# A minibinder against a REP-associated tyrosine transposase

The starting design is a 92-residue minibinder that rests its first and third helices and its C-terminal tail against the target, a REP-associated tyrosine transposase from Tateyamaria. Every structure and binding effect described here is predicted by computation, not measured.

Target: MARCVQSTAQSDSYFFTARAARNGDDLFTRHIDVLRQAFRKTRETRPFIIDEIVVLPDVIHTLWTLPEGDADFSQRWRMLKSLFSRAVDGPKDTCTLRLRPGEKGLWQRRFWEHKIRDADDLAAHRHLIFSAPVQAGLIKRPEAWPYSSIHRAIARGTHVPQPSVGAATHRRVPPERIAPQPNGVA

Starting design: QFNYRRFRRFRRVLYRFLRRAQRRHGRRLRRYFYEGPDDPERRRLRRYYRRFLRGGLRGLNPDELQDLVTEVFRYLREQNPDAEPFSDLDDQ

Predicted structure:
């Protein structure tokens, strides 16, 4: 069946949002290496293409291309969440006692999914992923966020960084000064 | 929608990135910042890099920290397009 590669390359694309159970936590960025391993192992077991991704402290936004004939994204997320949670928790039998009342694990139980309809929809969701750290109020410029595929897109020429209005035409007013480093005076 | 209080929480994320980059690539980063072309932008970023090495988060305001992280990441990406933190998450 030599033609499945072509079908896979033309398969459906999906946008997802998955969230940590505790809002405002830095779970995903604190354990970024564990998260990378979980993605890698999931992709090795059930292949898919990560077209774009951003990892915020408590939110993951990502675009996947799923292979034709094996488009079960729910199983992929289940495997990913399990691999991550087991590695982060460490102790094998803490899953029964590690949660406060009302908590169901390290992840919110449901994730958001949206099937990409066309090229404009794809572009809009790529923009959402790249701008997410700014929209969340975490940073001022998208390219300052380390855990984003925007950097690959810039390097490949598939994304052009947008200058801010101030950066393009005049110097911005300096941000409030952080206290200077302590002097060594006795 | 910049939120200073939220940014303070995430200063550790950016600092952790710099610490990891320094641990793995410190000789190359020092060479890049101290032995590269001597233009005003490079001198400015060199000052930020030095303050990061000596005093961590205490020496950098939010814009300075973001500028340094951006430059470190840009440099490492150019040296190895598959370099952390993105190679495992966006590899196709």
């Amino acid at each position: 069946m030599a033609r499945c590669v072509q079908s896979t390359a033309q398969s459906d694309s999906y946008f997802f949002t998955a969230r940590a159970a505790r809002n405002g936590d830095d779970l995903f960025t604190r354990h970024i290496d564990v998260l990378r391993q979980a993605f890698r192992k999931t992709r090795e077991t059930r292949p898919f293409i990560i077209d774009e991704i951003v990892v915020l402290p408590d939110v993951i936004h990502t675009l996947w291309t799923l292979p034709e004939g094996d488009a079960d994204f729910s199983q992929r997320w289940r495997m990913l969440k399990s691999l991550f949670s087991r590695a982060v928790d460490g102790p094998k039998d803490t899953c029964t006692l590690r949660l406060r009342p009302g908590e169901k694990g390290l992840w919110q139980r449901r994730f958001w999914e949206h099937k990409i309809r066309d090229a404009d929809d794809l572009a809009a969701h790529r923009h959402l992923i790249f701008s997410a750290p700014v929209q969340a109020g975490l940073i001022k410029r998208p390219e300052a966020w380390p855990y984003s595929s925007i950097h690959r897109a810039i390097a490949r020429g598939t994304h052009v960084p947008q200058p801010s209005v101030g950066a393009a035409t005049h110097r911005r007013v300096p941000p409030e000064r952080i206290a200077p480093q302590p002097n060594g005076v006795a | 929608q910049f939120n200073y209080r939220r940014f303070r929480r995430f200063r550790r994320v950016l600092y952790r990135f710099l610490r990891r980059a320094q641990r793995r690539h410190g000789r190359r980063l020092r060479r890049y910042f101290y032995e590269g072309p001597d233009d005003p932008e490079r001198r400015r970023l060199r000052r930020y890099y030095r303050r990061f090495l000596r005093g961590g988060l205490r020496g950098l305001n939010p814009d300075e920290l973001q500028d340094l992280v951006t430059e470190v990441f840009r440099y490492l990406r150019e040296q190895n397009p598959d370099a952390e933190p993105f190679s495992d998450l966006d590899d196709q």

On binder helix 1, F10, V13, L14 and F17 cover a largely nonpolar target surface that includes P57, L138, W145 and P146. On helix 3, D63 and D67 form salt bridges with target K140 and R141, while the tail lies across target R36 and F39. Each variant is built on and compared with the template, the best design so far, and its mutations are kept only if it replaces that template.

## Helices 1 and 3

What happens with Q1W at the binder's N-terminus and L14R in helix 1?

Result: A predicted loss. Q1 only grazes target G137, but L14 sits against target W145 and P146, where a charged arginine is probably a poor fit. The variant cannot be placed reliably, and neither mutation can be blamed alone.

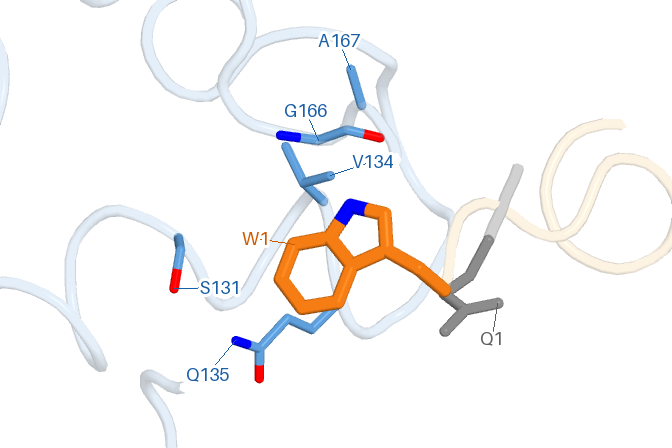
Q1W near target V134 and Q135, with the old side chain gray, the new one orange and target residues blue. In every panel, a dashed line is a polar contact in that particular model; only those that persist from model to model count as bonds in the text.

What if helix 1 acquires two hydroxyl groups, through F7Y and F10Y?

Result: The variant is about level by the score. Position 7 stays peripheral. Y10 keeps the phenylalanine's contact with target P57 and L138 and adds a hydrogen bond to the target's G24 backbone as the pose shifts, with no net benefit.

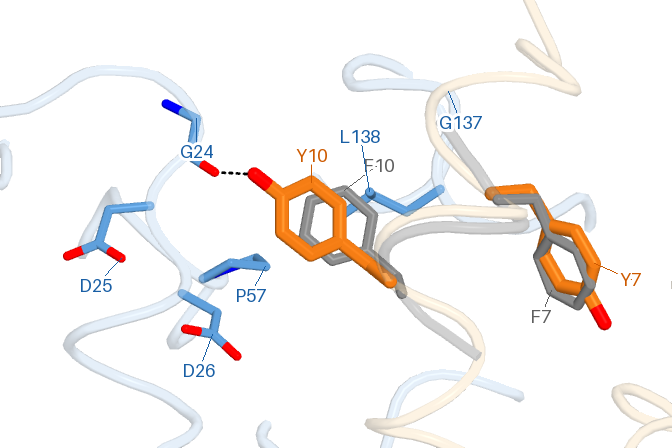
F10Y and F7Y with target G24, P57, G137 and L138.

How does helix 3 respond to V69Y with F73L?

Result: The pair is computed to be strongly unfavorable. In the template, V69 brushes target A144 and F73 leans on target H151; the variant has no dependable pose. Tyrosine may be too bulky at position 69, though that is only an inference.

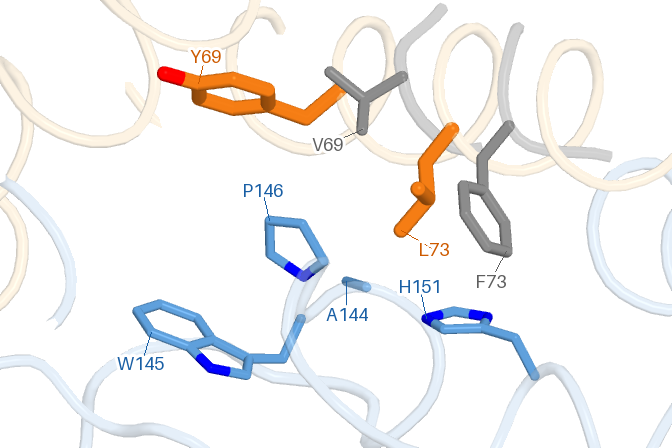
F73L and V69Y with target A144, P146 and H151.

What does R6L do in helix 1?

Result: Predicted affinity hardly moves. Leucine gives up arginine's hydrogen bond to the target's A136 backbone but still touches target L138, which suggests that the bond is dispensable.

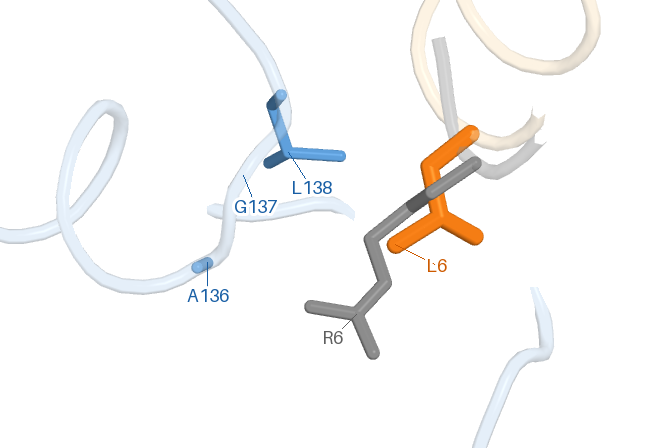
R6L beside target A136, G137 and L138.

And D67Y in helix 3, with P85I and F86Y in the tail?

Result: The combination is computed to be neutral. The salt bridge to target R141 disappears, I85 makes no lasting contact, and Y86 keeps target H151 while leaving P146 and Y147. A new salt bridge between binder R16 and target D26 may compensate.

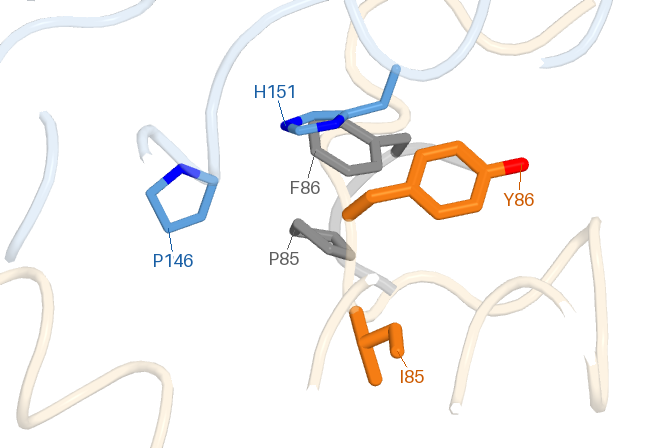
F86Y and P85I with target P146 and H151, the old binder overlaid on the new pose.

## The N-terminus and the surface around position 10

What follows from Y4E, near the start of helix 1?

Result: The mutation is expected to enhance affinity, and it enters the template. Neither side chain touches the target consistently, so direct contacts do not explain this. The pose does shift, bringing binder F2 onto target L138, F10 onto target D26 and F86 onto target I32. An acidic residue might also stabilize the start of this arginine-rich helix.

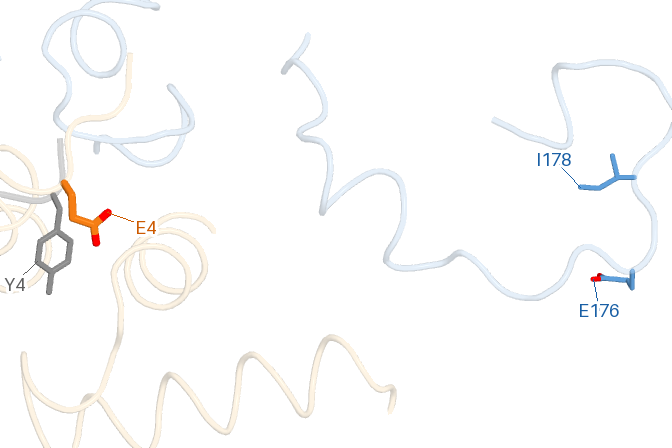
Y4E with target E176 and I178.

How do Q1I, F2Y and D67K fare together?

Result: A large predicted loss. I1 gains backbone hydrogen bonds with target V134 and Q135, but Y2 slips off target L138 and binder N3 no longer nestles against target G137. K67 forfeits the salt bridge to target R141. Since the variant containing D67Y tolerates losing that bridge, charge repulsion or the rearranged N-terminus is a likelier cause.

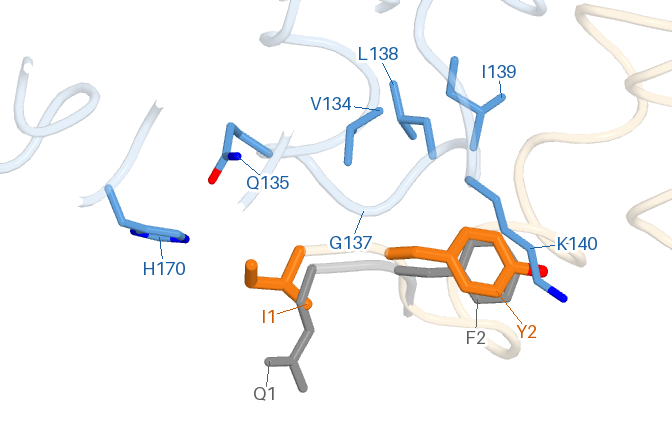
F2Y and Q1I with target V134, Q135, L138, I139 and K140.

What about F10Y paired with D88E in the tail?

Result: This variant is inferior by the score. E88 lacks the salt bridge that D88 makes to target R36. Y10 leaves target G24 and D26 to hydrogen-bond with target D58, and in the shifted pose binder F2 lets go of target L138, I139 and K140.

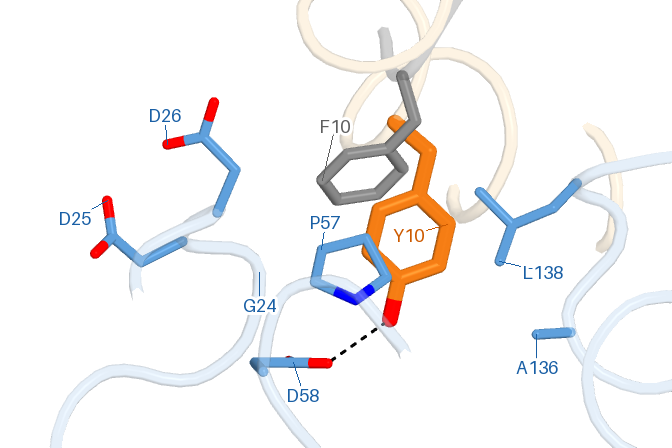
F10Y among target G24, P57, D58 and L138.

What is the effect of F2S with F7Y?

Result: They are expected to reduce affinity sharply. Serine cannot span target L138, I139 and K140 as the phenyl ring does, and Y7 makes no stable contact. The binder moves, breaking N3's backbone hydrogen bond with target G137. Losing the ring is a plausible cause, although F2S is not tested alone.

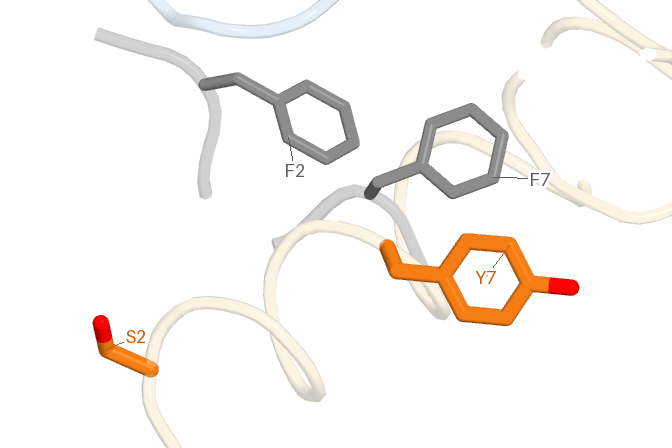
F2S and F7Y, with the old binder overlaid on the new pose and no target residue near enough to draw.

Suppose F10Y comes with N3S instead?

Result: The pair is computed to be unfavorable. S3 loses the asparagine's hold on target G137, Y10 again bonds to target D58, and the pose shifts so that binder V13 leaves target W145.

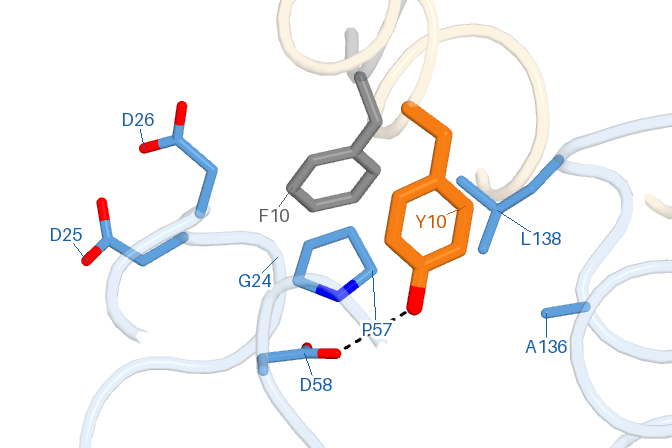
F10Y with target P57, D58, A136 and L138.

What does F10Y do by itself?

Result: It gives a predicted loss. The hydroxyl finds target D58, and binder F2 comes away from target L138, I139 and K140. This new hydrogen bond apparently draws the binder into a pose that costs more in packing than the bond returns.

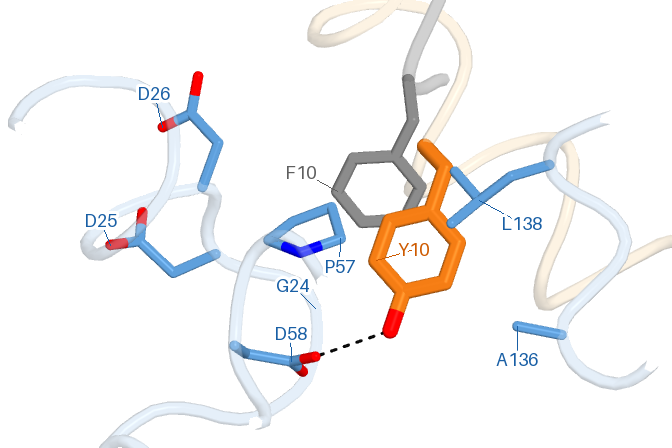
F10Y near target G24, D26, P57 and D58.

And F10Y together with F73L in helix 3?

Result: The variant is superior by the score, and both mutations join the template. Y10 bonds to the target's G24 backbone rather than D58. L73 retains target P146 and H151 and adds A144, while binder R77 gains a hydrogen bond to H151. Only F73L separates this from the previous variant, so the smaller side chain may let the binder settle in a way that suits tyrosine.

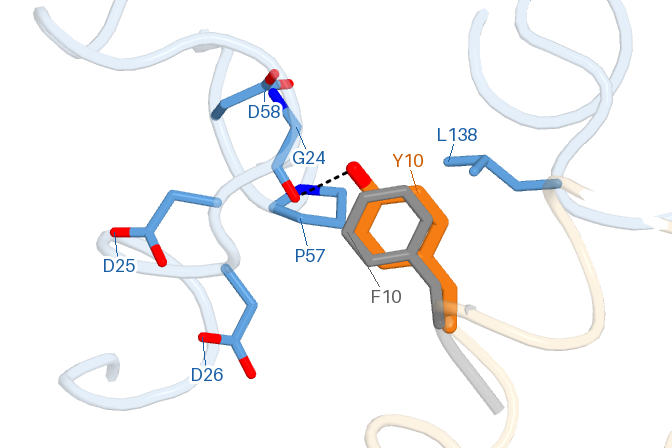
F10Y with target G24, P57, D58 and L138.

What comes of combining N3S, R12H in helix 1 and R42M in helix 2?

Result: A predicted gain, and all three are carried forward. The pose shifts, and this time S3 preserves the backbone hydrogen bond with target G137. Neither arginine has a regular target partner, whereas H12 lies against target D26 and hydrogen-bonds to it, and M42 skims target R172. The histidine offers a plausible explanation, but no variant isolates it.

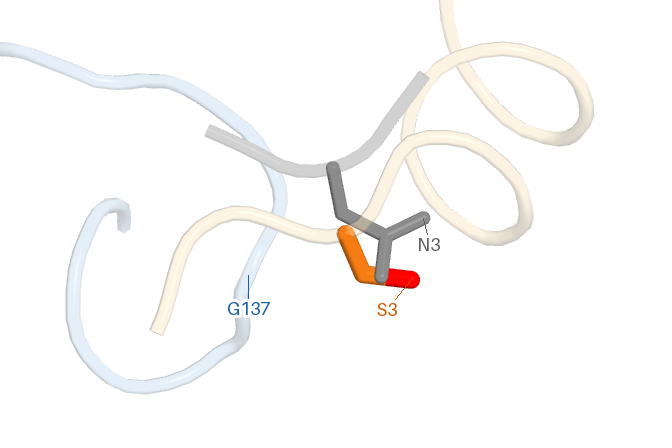
N3S beside target G137.

Where do F2Y and R9A leave the design?

Result: No appreciable change is predicted. Y2 covers target L138, I139 and K140 as phenylalanine does. A9 drops arginine's hydrogen bond to the target's G24 backbone, perhaps offset by a new backbone bond between binder Q1 and target Q135.

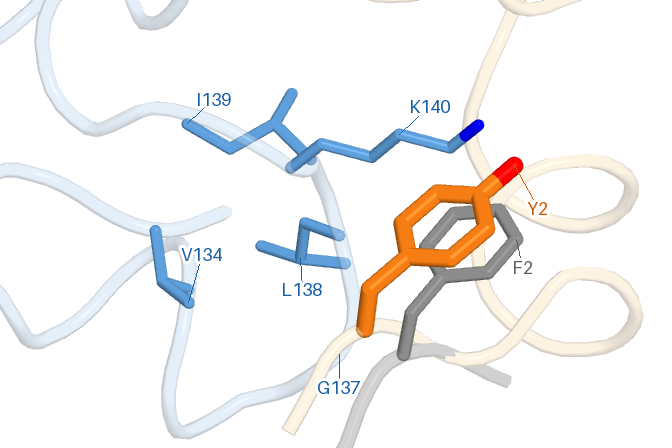
F2Y against target L138, I139 and K140.

## Helix 3 and the tail

What do the larger side chains of V69I and S87Q bring?

Result: They are computed to be neutral. Glancing contacts become closer packing, for I69 with target A144 and P146 and for Q87 with target R36, while binder R77 leaves target A155. Closer contact does not always raise predicted affinity.

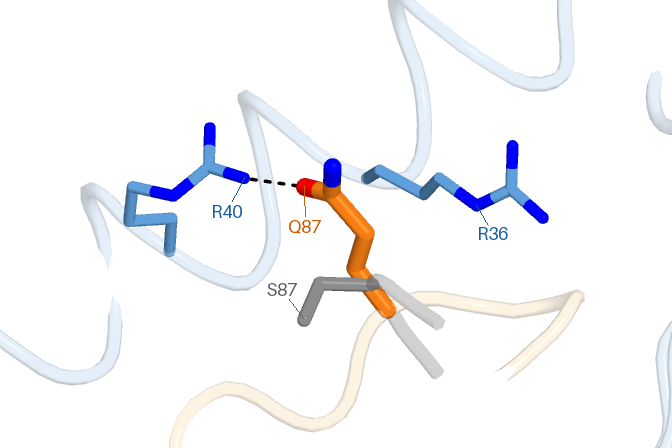
S87Q with target R36 and R40.

How about L73A with D91P?

Result: Affinity is expected to stay about the same. A73 still reaches target H151 but not P146, which binder V69 now covers, and binder T70 gains a hydrogen bond to the target's E143 backbone. These neighbours may make up for the shorter side chain. Position 91 has no persistent contact either way.

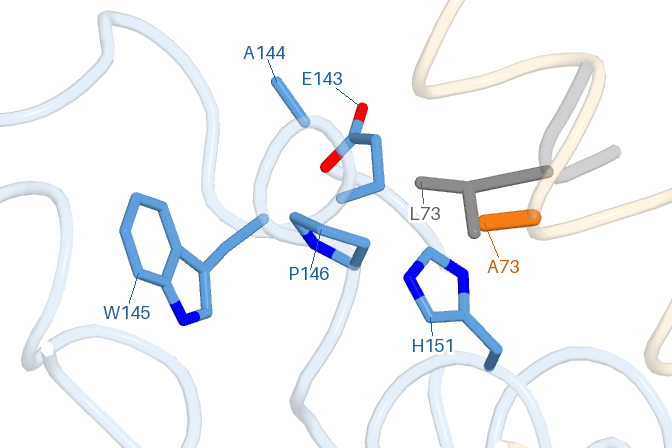
L73A with target E143, P146 and H151.

## What the target asks of a binder

The best design carries N3S, Y4E, F10Y, R12H, R42M and F73L. It is far superior to the start by the score, and its interface is predicted with confidence.

Final design: QFSERRFRRYRHVLYRFLRRAQRRHGRRLRRYFYEGPDDPEMRRLRRYYRRFLRGGLRGLNPDELQDLVTEVLRYLREQNPDAEPFSDLDDQ

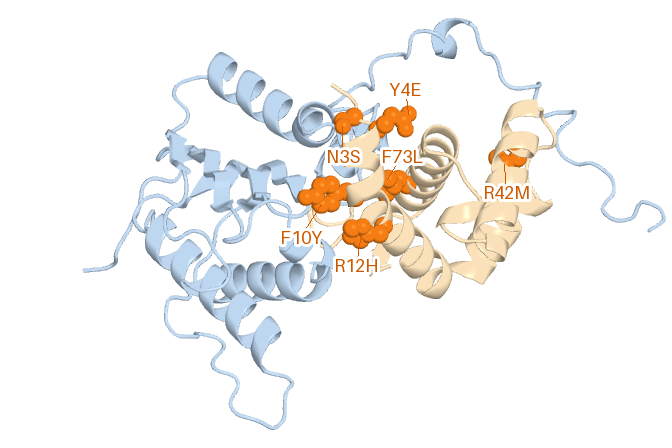
The final complex, with the target pale blue, the binder pale orange and side chains that differ from the start as orange spheres.

The predictions favor an aromatic ring at binder position 2, across target L138, I139 and K140, with the backbone of position 3 bonded to target G137. They also favor a nonpolar helix 1 face, with V13, L14 and F17 over target W145, P146 and Y147. Beside it, the best model has H12 bonded to target D26 and Y10 to the target's G24 backbone, while glutamate at position 4 seems to help indirectly.

On helix 3, leucine is preferred to phenylalanine at position 73 when Y10 is present, and alanine appears tolerated. Acidic D63, D67 and E71 meet target K140, R141 and R172. In the tail, F86 fills a largely hydrophobic patch that includes target I32, L35, F39, I53 and V55.

The predictions disfavor Y10 in poses where it reaches for target D58. Judging only from combined mutations, they also caution against serine at binder position 2, a positive charge at 14 or 67, and a bulky aromatic at 69.